# Substitutions in a minibinder against a Demequina NYN domain-containing protein

Target, an NYN domain-containing protein from Demequina: MKGTHRDGGRRLVVVDLENLLGCAPELASDACWALALSSALDAVGYAAGRDQLVVGVGPDWVFTAADLAPGARVVTRAGESGADLALCACLEDVDLVAARFDSVVIASGDHEFVRPVLRLLGAGVPAVVAALPLSASTELTYYASDTVWLERPARTLGEAAHVASAAGMGRVALAA

Starting minibinder: MKEFKKFFELFKDKELSTESVDYPLDDVISEEEVIDPKGHKGIFITDKNGKKFIAYIHKKTGKPVTFYLN

Predicted starting complex, target first:
Amino acid sequence: MKGTHRDGGRRLVVVDLENLLGCAPELASDACWALALSSALDAVGYAAGRDQLVVGVGPDWVFTAADLAPGARVVTRAGESGADLALCACLEDVDLVAARFDSVVIASGDHEFVRPVLRLLGAGVPAVVAALPLSASTELTYYASDTVWLERPARTLGEAAHVASAAGMGRVALAA
Amino acid sequence: MKEFKKFFELFKDKELSTESVDYPLDDVISEEEVIDPKGHKGIFITDKNGKKFIAYIHKKTGKPVTFYLN
Repeated sequence: MKGTHRDGGRRLVVVDLENLLGCAPELASDACWALALSSALDAVGYAAGRDQLVVGVGPDWVFTAADLAPGARVVTRAGESGADLALCACLEDVDLVAARFDSVVIASGDHEFVRPVLRLLGAGVPAVVAALPLSASTELTYYASDTVWLERPARTLGEAAHVASAAGMGRVALAA
Repeated sequence: MKEFKKFFELFKDKELSTESVDYPLDDVISEEEVIDPKGHKGIFITDKNGKKFIAYIHKKTGKPVTFYLN
């Protein structure tokens, strides 16, 4: 049974969608946005009806997220790191999370999720991280109960994209 | 046109969420169009009870989605 997570207990799935693009959101095609979400949900075995889905984006992208994930909860906050703050708020009451869910999936490599992971683990809630390898925080993946590796959407689609915030890297087309 | 981020800053520290509901247009007392960087149009609405939200129509489904300002 190890390695099969498709029919687990009820899960809370939070998706930091911009993080999964692997490039600046302004540069990502519609197909790139769609694949970032669909491939993450496929990789973690998301099941509508069993799992609750929350998608976090910055305010500029709330309509984009709504179009991609009809019926999912879309969260945002104003200001820098608003997507991270909104998603972290969903995880803040770890006792409530533990009462409602058997585990949490965090689809993001962002270091901001280290503290939520640690708090979930302290409350007895397993926390799985799904992230892009080249941009994932090593501290985040170190503490996660399990790590699921995702592929950069632009690479899968054969599209050029910039590596967000990575100094000294010039192209997204680096081999996986 | 690029005032979308500044519009949300009026409500900083507030979480926005979506809820799939039918929104009756006769509850509206004020409207302001907002446009995101991809050209998607939403409507900032104050209803008759003073609640504030942004309404958007899904491109593929044609169904409304509402972003409540908590």

All structures and binding effects here were computed rather than measured, and could be mistaken.

## 1. Y56S

With Y56S, the binder was predicted to hold the target more loosely than the starting design. On the binder's fourth strand, Y56 had rested against target F63 and D67 and hydrogen-bonded to D67. Serine keeps a hydroxyl but probably lacks the reach for either job. The variant could not be placed reliably on the target.

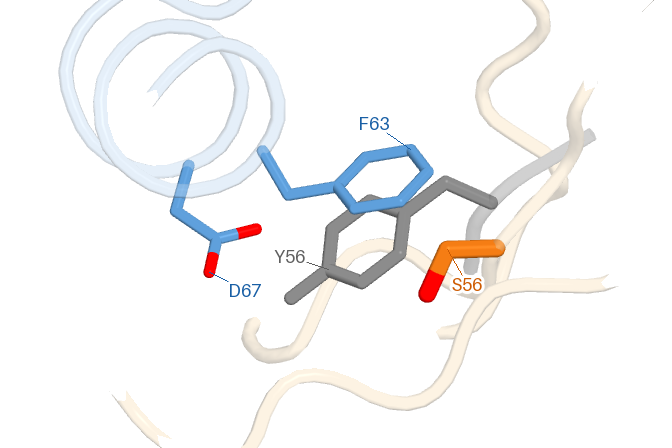
Y56S beside target F63 and D67, with the old side chain gray, the new one orange and target residues blue. Only one of the repeated predictions is pictured each time, with dashes for its possible hydrogen bonds; the text goes by what most predictions agree on, which may be fewer bonds.

## 2. K14F/F67M

The predicted affinity of K14F/F67M fell below that of the starting design. Binder loop residue K14 had only grazed target T76 and R77, whereas F67, on the fifth strand, had covered the hydrophobic target residues V62, F63 and V74. Losing that ring was the likelier cause, but the paired substitutions and an uncertain binding mode left this unresolved.

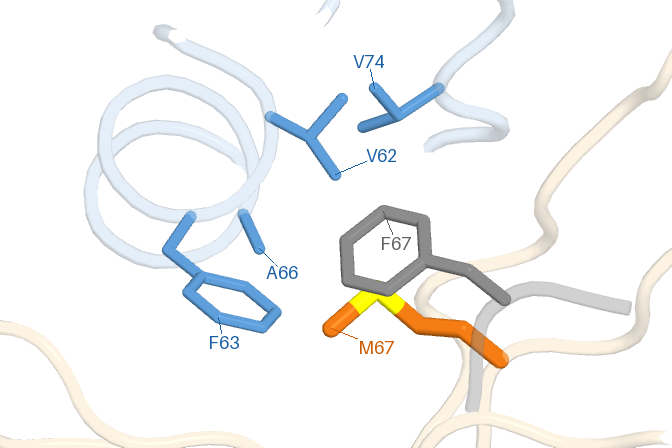
F67M with target V62, F63, A66 and V74.

## 3. K14S/Y56A

Relative to the starting design, K14S/Y56A made a much poorer binder in the prediction. Alanine could offer neither the ring nor the hydroxyl that Y56 had presented to target F63 and D67. No dependable arrangement of the complex emerged, and the share due to K14S was unknown.

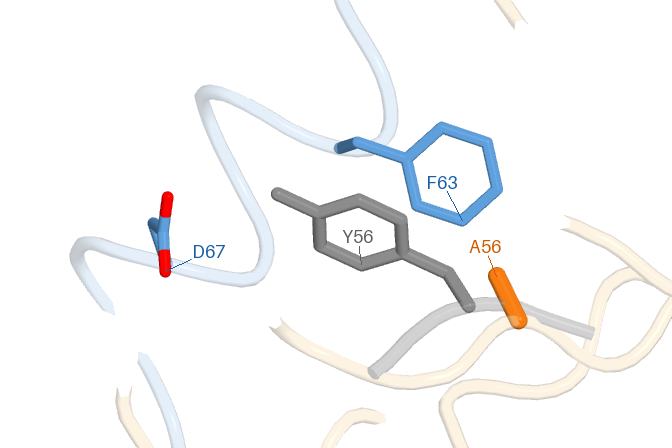
Y56A with target F63 and D67.

## 4. F67L

F67L was a predicted setback. Leucine preserved hydrophobic character, yet the binder no longer settled convincingly on the target. This single substitution suggested that the patch formed by target V62, F63 and V74 needed the size or flat face of phenylalanine.

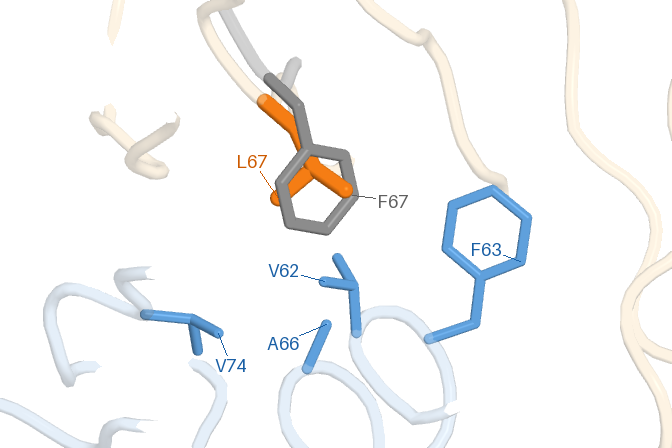
F67L with target V62, F63, A66 and V74.

## 5. D36Y

The computed outcome of D36Y was a large loss of binding. D36, on the binder's second strand, had lain against target F63. An aromatic partner for F63 might seem attractive, but tyrosine may have been too bulky here, and the variant's position on the target became uncertain.

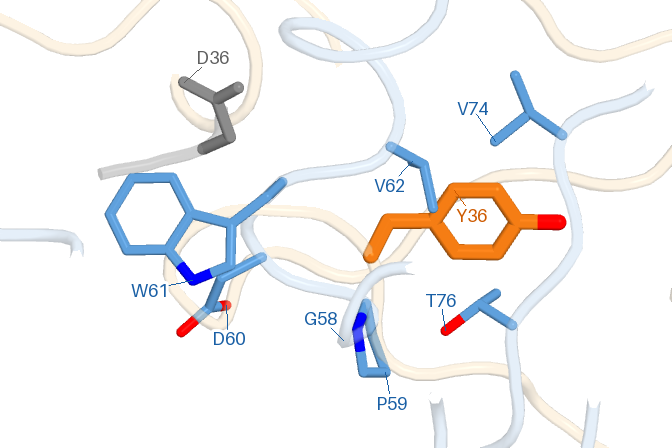
D36Y laid onto the earlier design's pose, near target P59, D60, W61 and V62.

## 6. F4I

Taken alone, F4I was predicted to tighten binding, and it became the best design so far. In the binder's first helix, F4 had touched target P59, D60 and F63. Isoleucine kept only F63, while binder H58 gained contact with target A66. The smaller side chain may have let the binder seat better overall.

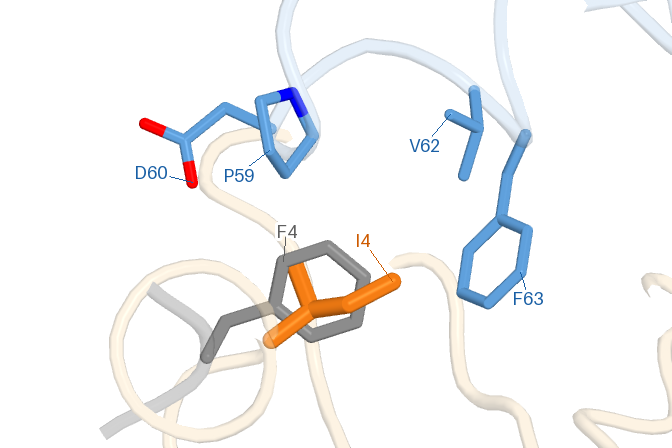
F4I with target P59, D60, V62 and F63.

## 7. S20N/H58R

With S20N/H58R, the modelled binder gripped the target more tightly, and both substitutions were carried forward. In a binder loop, N20 brushed target A72 and V74, where serine had made no lasting contact. On the fourth strand, R58 retained histidine's hydrogen bond to the target A66 backbone and its contact with P70, though not its packing against A66.

Elsewhere, binder E15 gained a salt bridge to target R77, while binder L16 lost its packing on target T76 and binder T18 its bond to the target A72 backbone. Neither substitution could be credited separately.

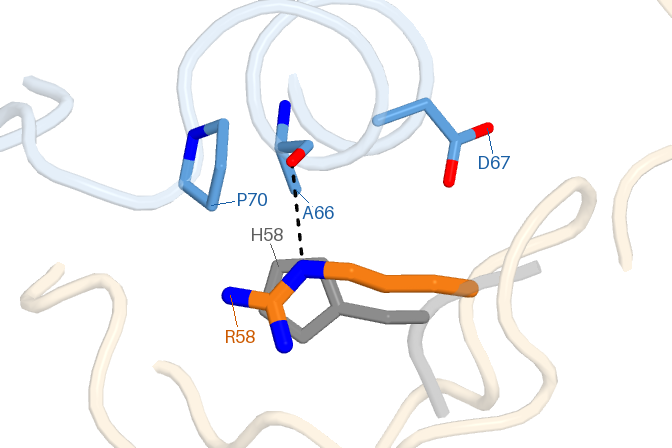
H58R with target A66, D67 and P70.

## 8. K38Y

The predicted affinity of K38Y sank far below that of the best design so far. From a binder loop, K38 had formed a salt bridge with target D30, hydrogen-bonded to the A28 backbone and lain against W33 and W61. Lysine's flexible stem and charged tip probably suited this mixed aromatic and acidic site as neutral tyrosine could not. The variant had no trustworthy docked position.

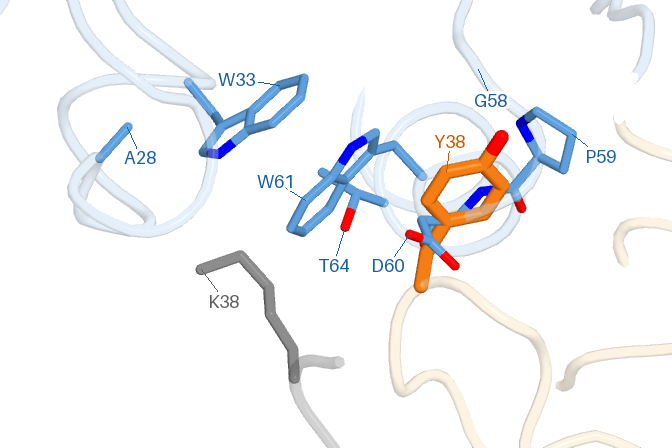
K38Y laid onto the earlier design's pose, near target A28, W33 and W61.

## 9. D36H

Against the best design so far, D36H was modelled as a much weaker binder. Like tyrosine, histidine replaced the aspartate beside target F63 with a ring and left the complex poorly defined. Both results suggested a need for aspartate's small size or its charge, although no salt bridge to the target had been seen.

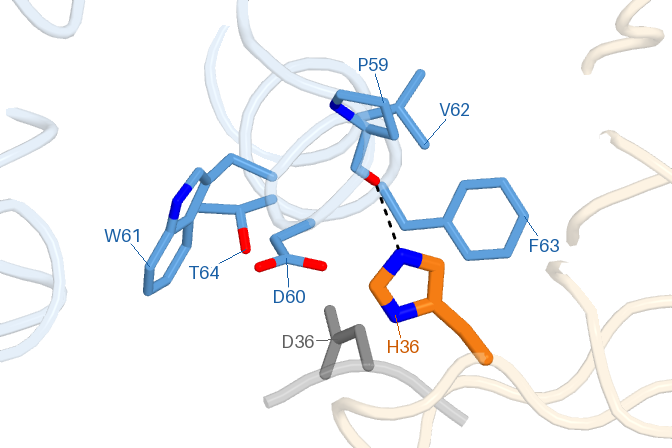
D36H with target D60, W61, F63 and T64.

## 10. F8P

F8P was a step backward in predicted binding. F8, in the binder's first helix, had packed against target P59, V62 and T76, whereas proline merely skimmed D60. Binder I4 and K5 also lost their packing, and new contacts from binder F7 and L16 evidently did not compensate. Proline, which lacks a backbone NH, may have distorted the helix.

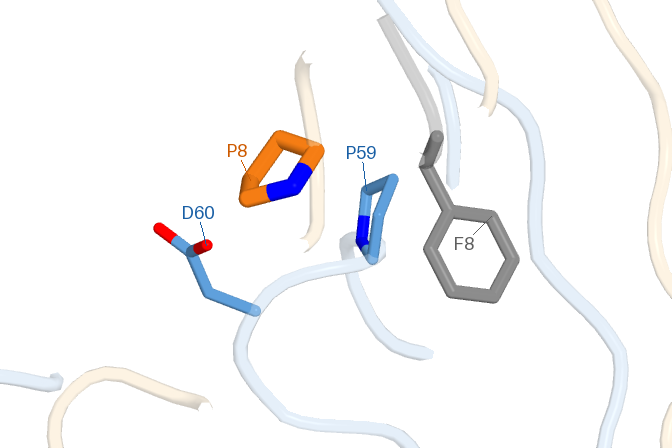
F8P near target P59 and D60, with the old binder laid onto the new pose.

## 11. F8Y

F8Y brought no real change in predicted binding and was not kept. Tyrosine met the same target residues as phenylalanine, P59, V62 and T76. The ring apparently did the work, with the added hydroxyl tolerated but finding no partner.

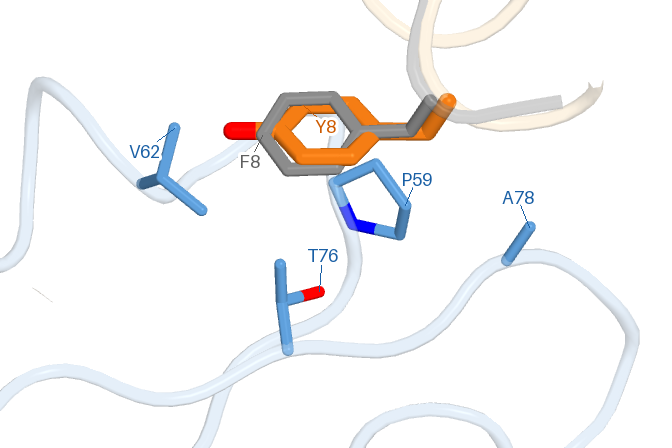
F8Y with target P59, V62, T76 and A78.

## 12. T18W/V34Y

The T18W/V34Y variant was expected to bind far less tightly than the best design so far. On the binder's first strand, W18 kept the backbone pairing with target V74 but lost threonine's side-chain hydrogen bond to that backbone. On the second strand, Y34 gave up valine's contact with target F63. Binder R58 and K59 also lost their hold on target A66, P70 and D67, suggesting that one or both bulky replacements had shifted the binder.

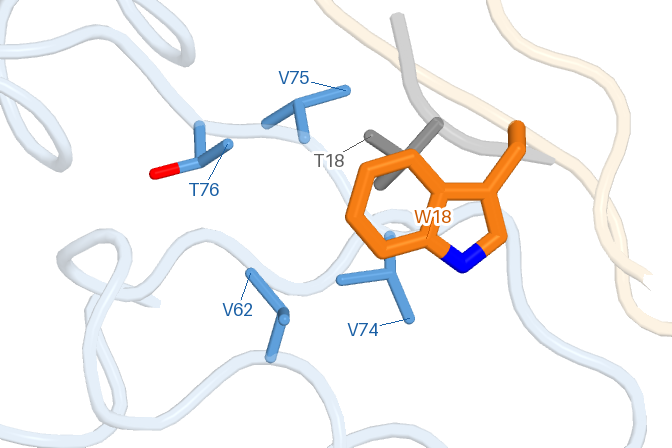
T18W with target V62, V74, V75 and T76.

## 13. F8M

With F8M, predicted binding became much tighter, and the substitution was adopted. Methionine kept target P59 but exchanged V62 and T76 for R77 and A78. Binder L16 regained its packing on target T76, although binder E15 lost its salt bridge to R77. The flexible chain probably followed this target loop better than either aromatic ring had.

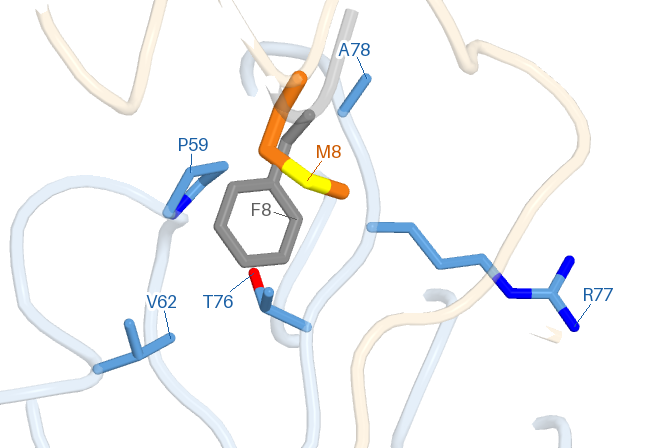
F8M with target P59, V62, T76, R77 and A78.

## 14. L16I

The computed affinity of L16I dropped far below that of the best design so far. On the binder's first strand, isoleucine preserved leucine's backbone pairing and packing with target T76. The changes lay nearby: binder M8 lost target R77 and A78, and binder E15 lost R77, while binder S17 gained R73. Branching closer to the backbone may have disturbed the fit against the R77 loop.

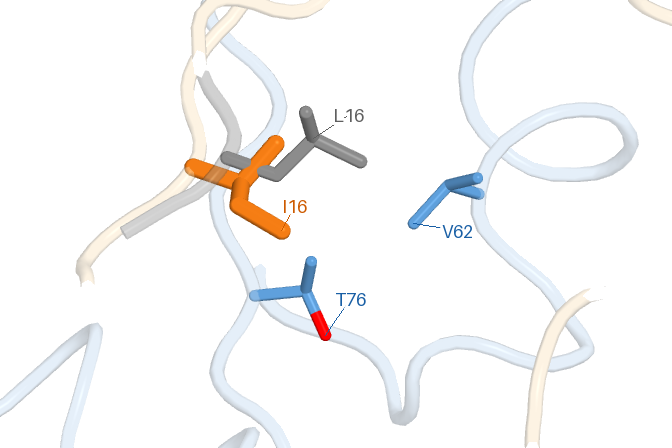
L16I with target V62 and T76.

## 15. E15I

E15I gave a binder predicted to be equivalent to the best design so far, and E15 stayed. This first-strand glutamate had touched target V75 and R77; isoleucine touched A86 instead. Binder K12 gained a backbone hydrogen bond to target R77, while binder M8, K38 and K59 lost some interactions. The gains and losses seemed to balance.

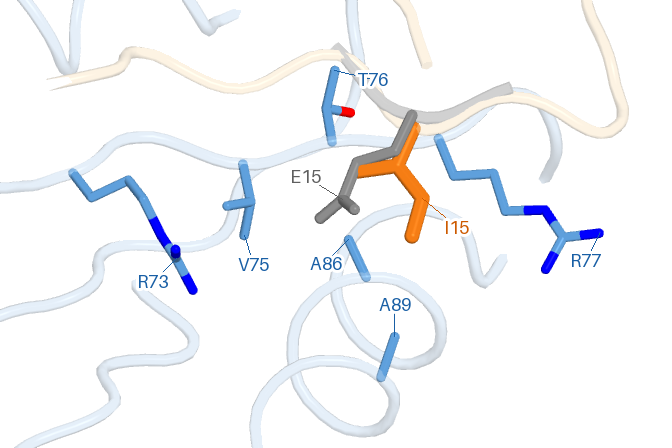
E15I with target V75, R77 and A86.

## 16. T18S/N70Q

T18S/N70Q was a predicted improvement, and both substitutions were kept. Binder S18 reproduced threonine's hydrogen bonds and packing with target V74, and binder position 70 made no lasting target contact as either residue. Binder E15 recovered its salt bridge to target R77 and binder N20 bonded to the target P70 backbone, while binder K38, K59 and F67 shed some contacts. These shifts did not clearly explain the gain or assign it to either substitution.

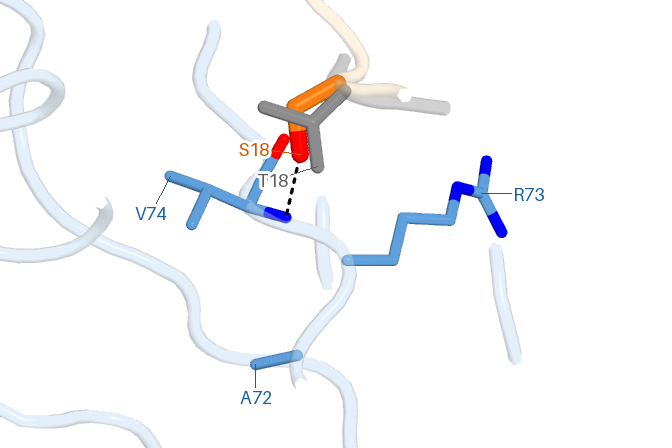
T18S with target A72, R73 and V74.

## 17. K59V

K59V left computed binding essentially unchanged and was not adopted. This binder loop residue hydrogen-bonded to target D67 through its backbone, which valine did equally well. The lysine side chain therefore appeared dispensable.

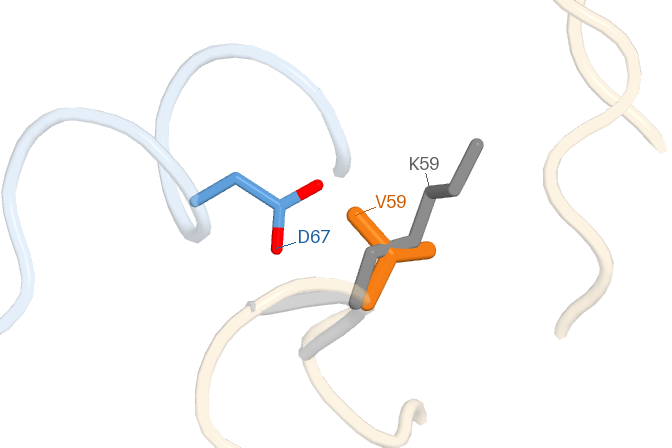
K59V with target D67.

## 18. S18F

On its own, S18F was predicted to bind far more weakly than the best design so far. Phenylalanine kept the backbone pairing with target V74 and added packing on R73, but lost serine's side-chain hydrogen bond. Binder N20 also lost its bond to target P70, and binder R58 its packing on target A66. Together with the W18 variant, this pointed to a site suited to a small hydroxyl-bearing residue.

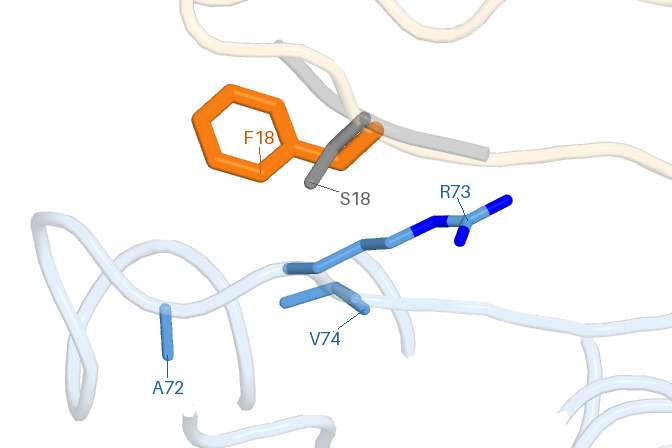
S18F with target A72, R73 and V74.

## What this target wants from a binder

The best design overall carried F4I/F8M/T18S/S20N/H58R/N70Q. It was predicted to bind far better than the starting design, with a confidently modelled interface.

Final sequence: MKEIKKFMELFKDKELSSENVDYPLDDVISEEEVIDPKGHKGIFITDKNGKKFIAYIRKKTGKPVTFYLQ

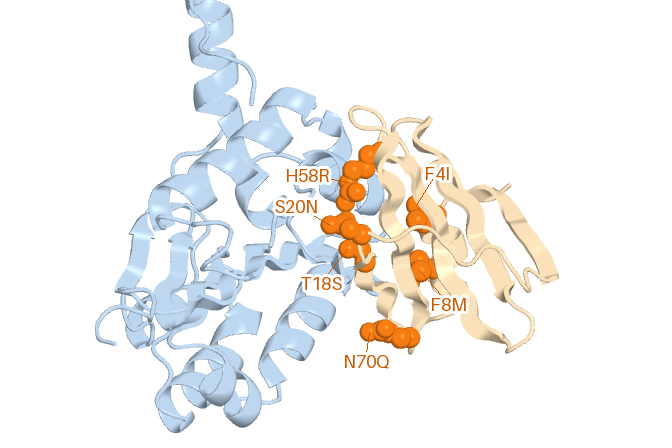
The final complex, with the target pale blue, the binder pale orange and side chains that differ from the start as orange spheres.

The predictions favored a binder that surrounded target F63, using I4, V34, D36, H40, I54, Y56 and F67. Within that group, they preferred phenylalanine at 67, tyrosine at 56 with its hydroxyl reaching target D67, aspartate over a ring at 36, and isoleucine over phenylalanine at 4.

They also favored pairing the binder's first strand with target V74 and T76, with leucine at 16 and serine or threonine at 18. Flexible methionine at binder position 8 suited target P59, R77 and A78, and lysine at 38 suited target D30 and W61. Binder positions 15 and 59 accepted the hydrophobic replacements tried. N20, R58 and Q70 entered only in pairs, so their individual worth remained unknown.

The changes to avoid, according to the predictions, were shrinking binder Y56 or F67, placing aromatic rings at 18, 36 or 38, putting proline at 8, and exchanging L16 for isoleucine.